# Changing a nanobody against a Parcubacteria Gcp-like protein

The target was a Gcp-like domain-containing protein from the Parcubacteria group, possibly a single domain of a longer chain.

Target sequence: MILCIDTTQKEKLEVRIYDSRREQSDMISVPFFCNESELLLKTIDDILKKNTLQKPQGIIVVKGATGRFSRIRLGVTITNALGFAWDVPVFGILQNEEIESAVHTISESAGFEAPVIPVYDKEPNVI

Starting nanobody (VHH) sequence: QVQLQESGGGLVQAGGSLRLSCAASGSIDRIILMGWYRQAPGKEREQVAGIYIRDFPGYADSVKGRFTISRDNDTVYLQMNSLKPEDTAVYYCAASGVYSGGNGKPDTYWGQGTQVTVSS

Predicted complex (target, then binder):
């Protein structure tokens, strides 16, 4: 089971579960609200419990490039922390990339090796 | 469909208290997050407080320590203490969140709003 985290949308966060057939088997979609980091952690806990999982086999996160800096950072930071704590692989995708190929790629990995680095579409290019 | 009915608004002097209630009915088994928003004249609607289905509350910085959100079954409450003229707004109950295999936008249901007026 692969966990996918998307905090880059304007109105909502989403968490998804991909099964051993590399198909989406569950999703929670929740509007952003106060205490966004606590909301994300609670949503992850809920979807794992619903699927009778203590941890996923890997985590995919949308690392950018469009969206609020703080929300892109939220998803990436939580993914890296959980990947390290669970010793599972993590993988970043952009909003325009195919999730299914990332699910395939991460399924071939065994443990946490390197953190996902966020991508921002409005990085400073002056001064 | 989910129906939301707010109550408890009114006129109060600065420093006073009000308690808002929001009762949810209809197809409520899919609601994950309930909360309160407010909109003052000439301003955009803003989040005030929310509660995740099991008792995880969150607050806007402007109301922390003064407002308390709580939930009893399908009714959510907002206890508003130490009210200020800046708290004057229409307060809207909202309910949202979906367990789904679909990839649609989150369903968000809104109440009709209740006026809170804080006089100085």
């Amino acid at each position: 089971m692969i966990l996918c985290i998307d905090t880059t949308q304007k109105e909502k966060l989403e968490v998804r579960i991909y099964d051993s057939r590399r198909e989406q088997s569950d999703m929670i979609s929740v509007p952003f609200f106060c205490n966004e980091s606590e909301l994300l952690l609670k949503t992850i806990d809920d979807i794992l419990k619903k699927n009778t999982l203590q941890k996923p086999q890997g985590i995919i996160v949308v690392k950018g490039a469009t969206g609020r800096f703080s929300r892109i950072r939220l998803g990436v930071t939580i993914t890296n922390a959980l990947g390290f704590a669970w010793d599972v692989p993590v993988f970043g995708i952009l909003q325009n990339e195919e999730i299914e190929s990332a699910v395939h790629t991460i399924s071939e990995s065994a443990g946490f090796e390197a953190p996902v680095i966020p991508v921002y579409d409005k990085e400073p290019n002056v001064i | 469909q989910v129906q939301l009915q707010e109550s408890g608004g009114g006129l109060v002097q600065a420093g006073g208290s009000l308690r808002l209630s929001c009762a949810a009915s209809g197809s409520i088994d899919r609601i994950i997050l309930m909360g309160w928003y407010r909109q003052a004249p000439g301003k955009e609607r803003e989040q005030v407080a929310g509660i995740y289905i099991r008792d995880f509350p969150g607050y806007a910085d402007s109301v922390k320590g003064r407002f308390t959100i709580s939930r009893d079954n399908d009714t959510v409450y907002l206890q508003m203490n130490s009210l200020k003229p800046e708290d004057t707004a229409v307060y809207y109950c909202a309910a949202s969140g979906v367990y789904s295999g679909g990839n649609g936008k989150p369903d968000t249901y809104w109440g009709q709003g209740t006026q809170v007026t804080v006089s100085s």

The site comprised target strand residues K12 and S25 to P31, the F32 to N35 loop, and helical residues between E38 and N51. Numbering is sequential along each chain and follows no antibody scheme.

All structures and binding effects here were computed, not measured. Each mutant was made from and compared with the parent, the best design up to that point.

## 1. G97->A/Y99->R

G97->A/Y99->R in CDR3 decreased predicted affinity. The changes added a methyl group and traded an aromatic ring for a positive charge. Neither the starting nanobody nor the mutant could be placed reliably on the target, so contacts offered no explanation.

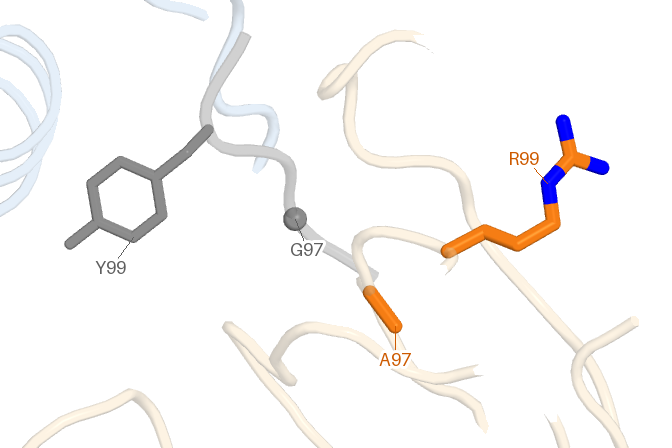
G97->A/Y99->R, with the old binder laid onto the new pose and no target residue near enough to draw; close-ups show old side chains gray, new ones orange and target residues blue. The close-ups each come from a single predicted structure, whose polar contacts are dashed; the discussion ignores those that don't recur across predictions.

## 2. R54->L

With R54->L in CDR2, the modelled interface deteriorated. A charged side chain became hydrophobic, but the binding mode stayed uncertain and the loss could not be traced to a contact.

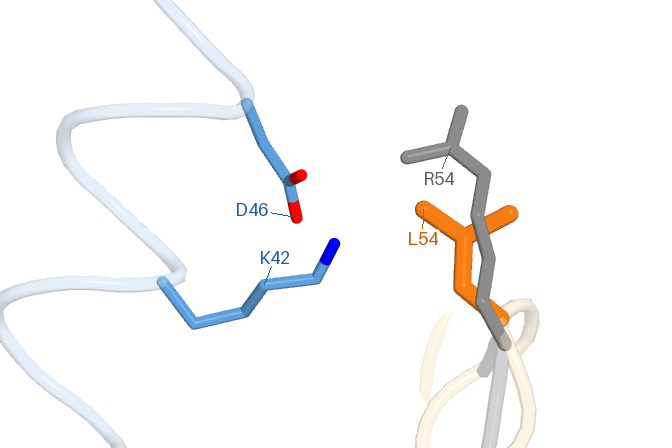
R54->L with target K42 and D46.

## 3. G58->R

G58->R in CDR2 was predicted to diminish binding. It put a long, positive side chain where there had been none, and the nanobody still lacked a dependable placement.

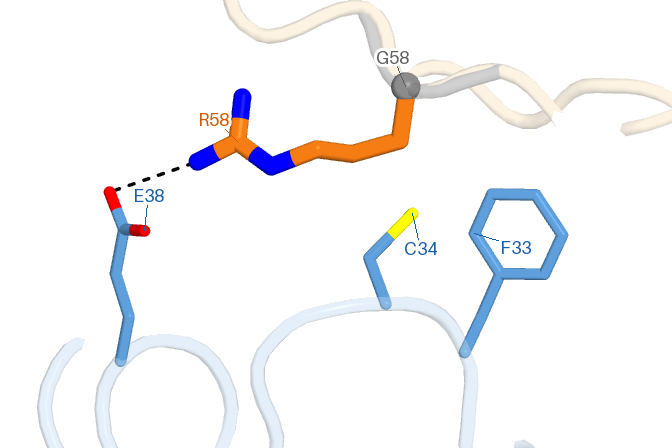
G58->R with target F33, C34 and E38, the old binder laid onto the new pose.

## 4. F56->E/G58->Y

For F56->E/G58->Y, predicted affinity decreased. CDR2 lost one aromatic ring and gained another, along with a negative charge. With the pose unresolved, neither change could be singled out.

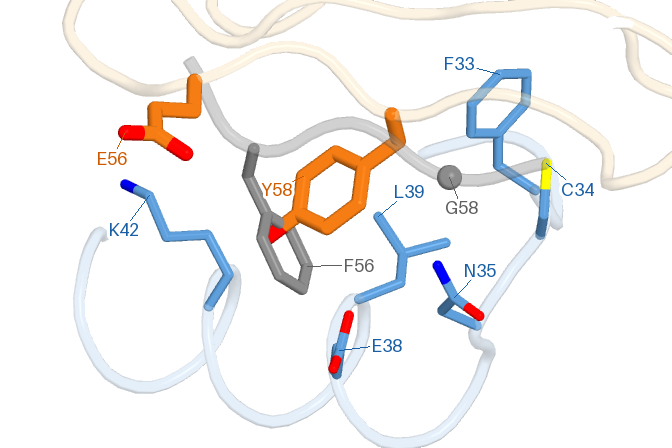
F56->E/G58->Y with target F33, E38, L39 and K42.

## 5. G58->A

G58->A left predicted affinity essentially unchanged. A methyl group was tolerated at this CDR2 position but did not settle the nanobody on the target.

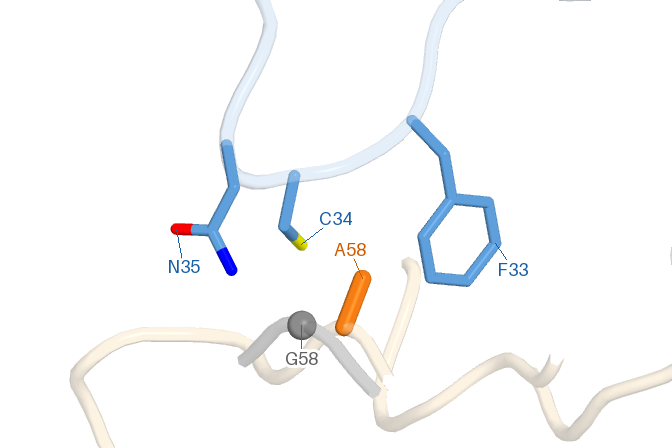
G58->A with target F33, C34 and N35.

## 6. Y52->F/G58->R

The modelled interface of Y52->F/G58->R deteriorated, and the pose remained doubtful. G58->R had already been unfavorable alone, so this CDR2 pair said little about losing the tyrosine hydroxyl.

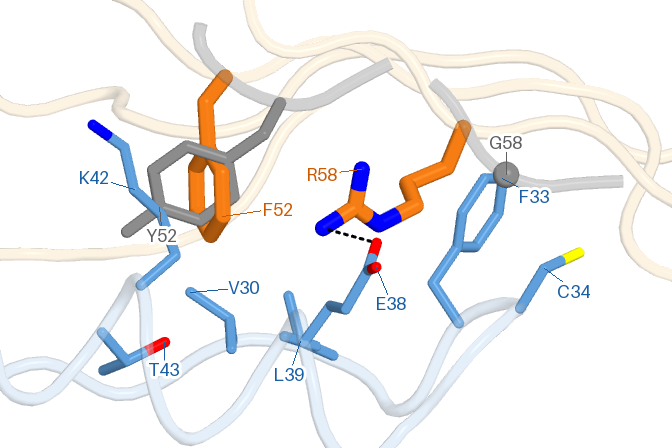
Y52->F/G58->R with target V30, F33, E38, L39 and K42.

## 7. I32->V/G58->L

I32->V/G58->L was predicted to boost binding greatly. A well-defined complex appeared for the first time. The slightly shorter V32 in CDR1 rested against target V30, while L58 in CDR2 nestled against target F33 and L39.

Leucine plausibly suited this hydrophobic patch, which alanine might be too short to fill and charged arginine would match poorly. Neither change was tested alone, however, so the credit belonged to the pair. This mutant became the parent.

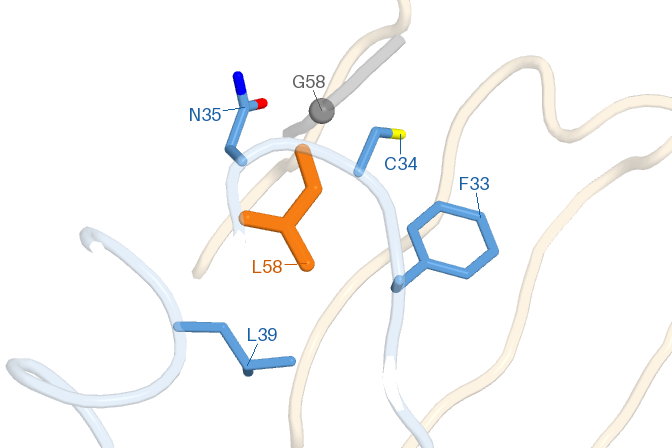
G58->L with target F33, C34, N35 and L39.

## 8. L33->P/S100->T

Predicted affinity decreased sharply with L33->P/S100->T, and the defined pose was lost. In the parent, CDR1 residue L33 lay against target P31 and F33, whereas CDR3 residue S100 only grazed target D26, M27 and K50. Proline may have removed useful packing or distorted the backbone, though threonine's part was not isolated.

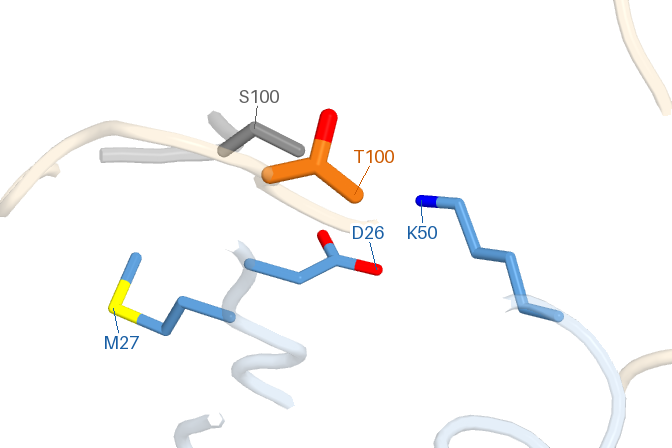
S100->T with target D26, M27 and K50.

## 9. Y52->W/G102->D

Y52->W/G102->D made the modelled interface deteriorate severely, leaving no trustworthy pose. Y52 in CDR2 had fitted against target V30, L39, K42 and D46, with a hydrogen bond to D46. G102 in CDR3 had only brushed target R16 and M27. Tryptophan is larger and lacks the hydroxyl, while aspartate adds charge and restricts the backbone, so either could have been responsible.

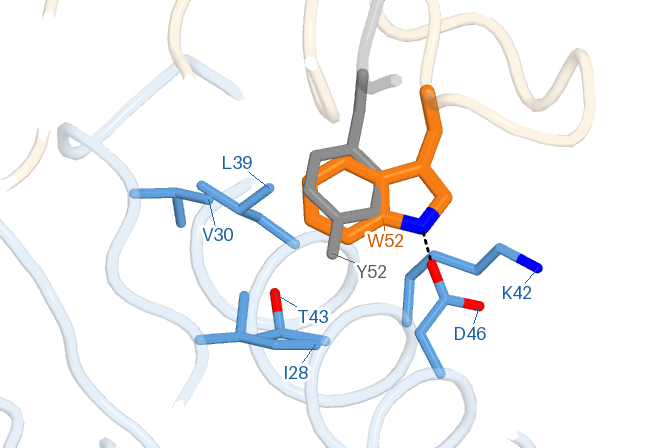
Y52->W with target V30, L39, K42 and D46.

## 10. I53->W

I53->W in CDR2 decreased predicted affinity. Isoleucine had hardly reached target D46, whereas tryptophan made firm contact with target V30 and K42. The neighboring binder Y52 gained contact with target F33 and a hydrogen bond to the P31 backbone, but lost its packing with K42 and its hydrogen bond to D46. The bulky ring apparently displaced a more valuable interaction.

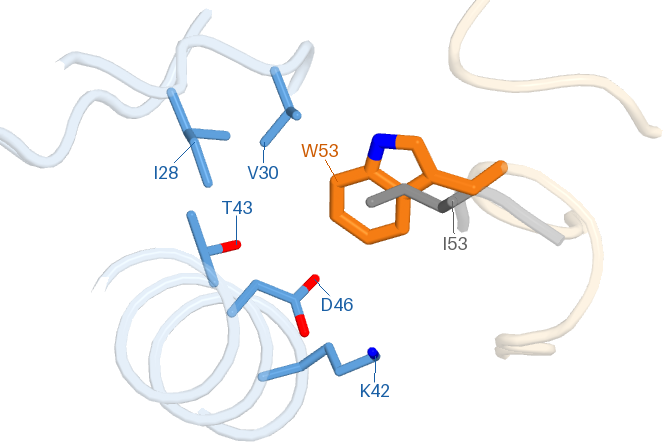
I53->W with target V30, K42 and D46.

## 11. G101->R

The modelled interface improved with G101->R in CDR3. Glycine had skimmed target M27, and arginine lay only loosely beside target S25 and D26. The clearer gains were elsewhere: binder Y99 now packed and hydrogen-bonded with target D26, and binder V32 reached target I28. A positive charge near the acidic D26 may have helped position the loop. The change was carried forward.

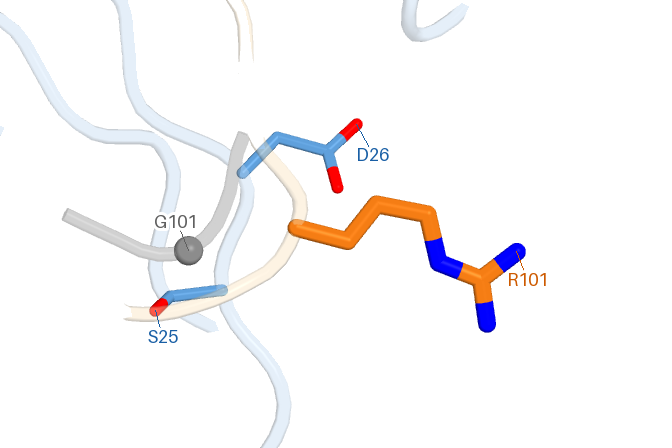
G101->R with target S25 and D26, the old binder laid onto the new pose.

## 12. I53->R/Y99->R

After I53->R/Y99->R, predicted affinity was about the same. In CDR2, R53 turned a marginal contact into a salt bridge with target D46. In CDR3, R99 replaced tyrosine's hydrogen bond to target D26 with a salt bridge and kept the contacts with target I28 and K50.

Meanwhile, binder V32 and L33 lost target I28 and V30, respectively, and binder G102 lost its backbone hydrogen bond with target S25. These losses may have offset the new charge pairs. The parent was retained.

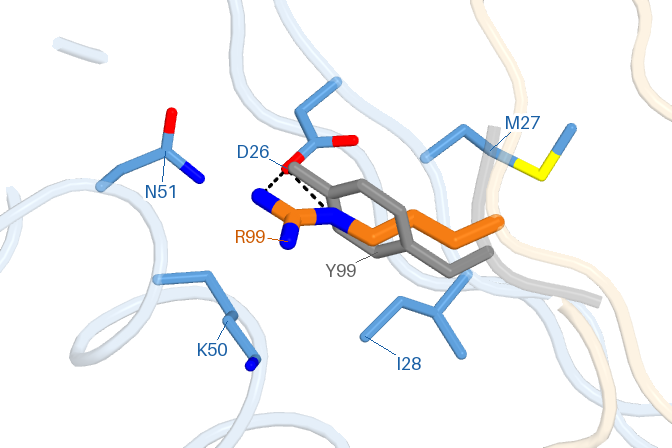
Y99->R with target D26, I28, K50 and N51.

## 13. G50->S/S96->R

G50->S/S96->R was predicted to diminish binding markedly, and the mutant had no credible placement. G50 in CDR2 had sat at the edge of target F33, and S96 in CDR3 directly against target P31. Both changes added bulk near hydrophobic residues, so crowding was a plausible cause, particularly from arginine, although the two were not separated.

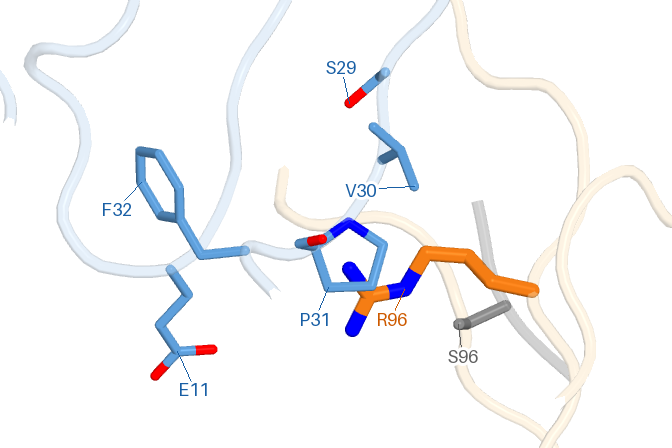
S96->R with target S29, V30, P31 and F32, the mutant laid onto the parent's pose.

## 14. P106->I

P106->I in CDR3 left the modelled interface about as good as before. Isoleucine kept proline's contacts with target K12 and S29 and extended them to V30 and P31. Among other rearrangements, binder V98 lost its backbone hydrogen bond with target S29, so extra packing seemed to be traded for strand pairing. The change was not kept.

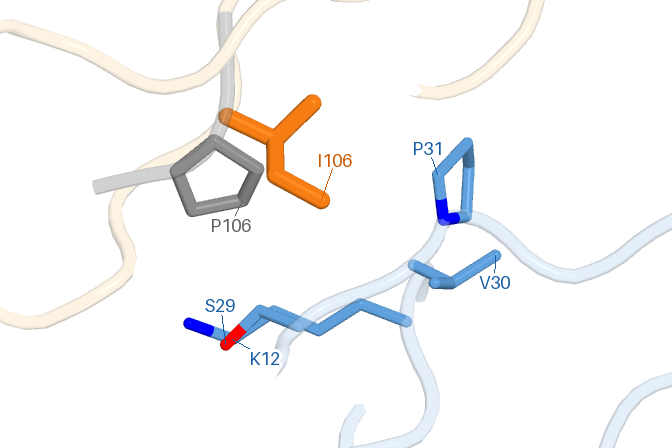
P106->I with target K12, S29, V30 and P31.

## 15. R54->E/S100->V

With R54->E/S100->V, predicted affinity increased. In CDR3, V100 preserved serine's backbone hydrogen bond with target M27 and added side-chain packing against it, consistent with valine's preference for strands. CDR2 position 54 had no lasting target contact before or after, but the adjacent binder D55 gained a salt bridge with target K42, perhaps helped by the charge reversal.

Binder Y52 also reached target T43, and the binder G102 backbone bonded to target D26, while CDR1 gave up some packing. The two contributions could not be separated, and both changes entered the parent.

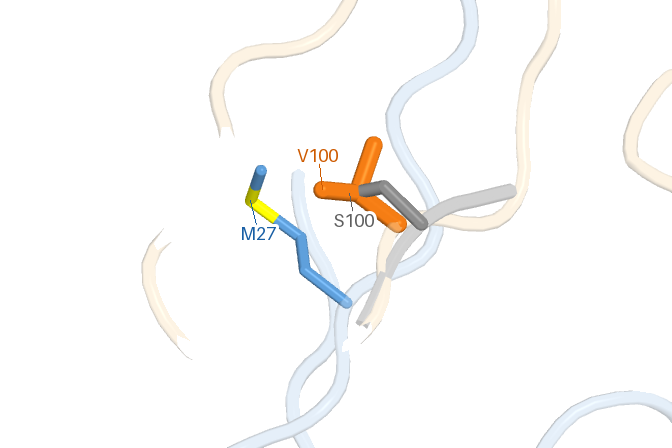
S100->V with target M27.

## 16. V98->Q/G104->S

V98->Q/G104->S in CDR3 caused a large decrease in predicted affinity. V98 had paired its backbone with target S29, but Q98 only grazed target M27, I28 and S29. Position 104 lost its faint contact with target M27.

The nanobody shifted, gaining contacts with the target's F33 to N35 loop while losing Y52 packing with target D46 and the D55 bridge to target K42. Either change might have upset the CDR3 shape needed for strand pairing.

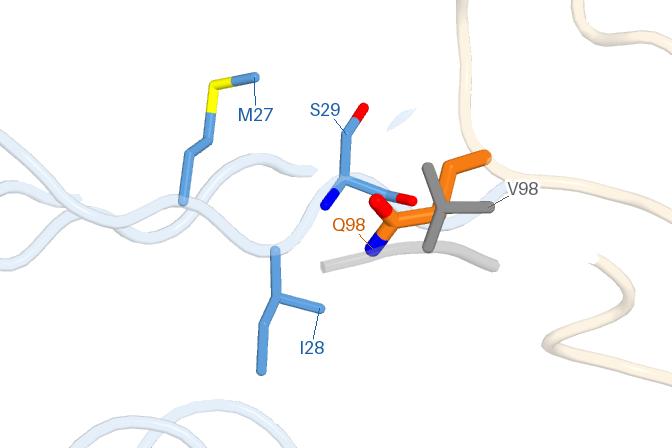
V98->Q with target M27, I28 and S29.

## 17. P106->I

Repeated in the current parent, P106->I was predicted to diminish binding. Proline had lain against target M27 and S29, whereas isoleucine met S29 and V30. Binder L33 and Y37 gained contact with target F33, but Y52 lost target T43 and D55 lost its bridge to target K42.

Both of the lost contacts had arrived with mutant 15, which may explain why a previously neutral change now carried a cost.

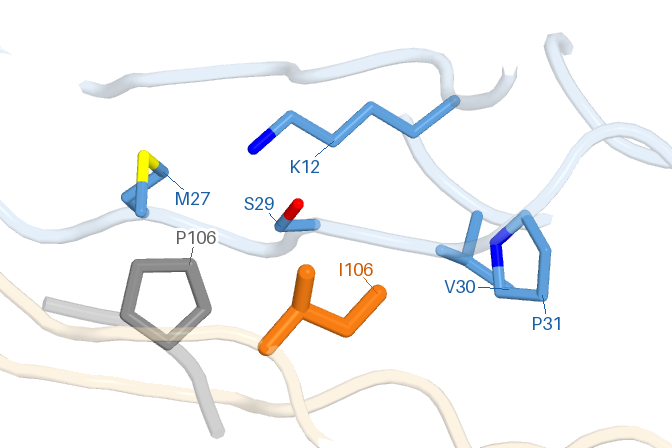
P106->I with target M27, S29 and V30.

## The best design and the target's preferences

Mutant 15 was the best overall, carrying I32->V/R54->E/G58->L/S100->V/G101->R. Its complex was confidently modelled, and its predicted affinity was far above that of the start.

Final nanobody sequence: QVQLQESGGGLVQAGGSLRLSCAASGSIDRIVLMGWYRQAPGKEREQVAGIYIEDFPLYADSVKGRFTISRDNDTVYLQMNSLKPEDTAVYYCAASGVYVRGNGKPDTYWGQGTQVTVSS

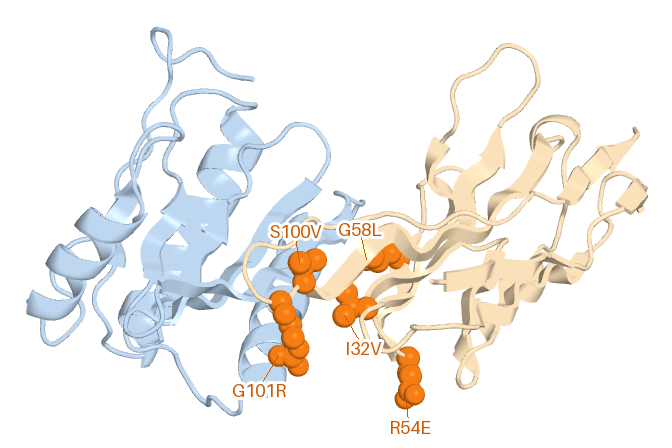
The final complex, with the target pale blue, the binder pale orange and side chains that differ from the start as orange spheres.

Along the target strand, the predictions favored backbone pairing by CDR3: binder V98 with target S29, V100 with M27, and G102 with S25. Valine suited positions 98 and 100, with small S96 beside target P31 and P106 against target M27 and S29. Target D26 accepted a hydrogen bond from binder Y99 and, in the final model, a salt bridge from R101.

At the target loop and helix, the predictions favored hydrophobic packing bordered by polar contacts. Binder L58 covered target F33 and L39, L33 met target V30, and framework Q47 bonded to the target F32 backbone. Binder Y52 supplied a ring against the helix and a hydrogen bond to target D46, while aromatic F56 and acidic D55 both engaged target K42.

The models argued against arginine at binder position 58, tryptophan at 53 and isoleucine at 106. Proline at 33, tryptophan at 52, arginine at 96 and glutamine at 98 were also suspect, though each was tested only in a pair. Extra packing or salt bridges brought no predicted benefit when strand pairing or the grip on target K42 and D46 was lost.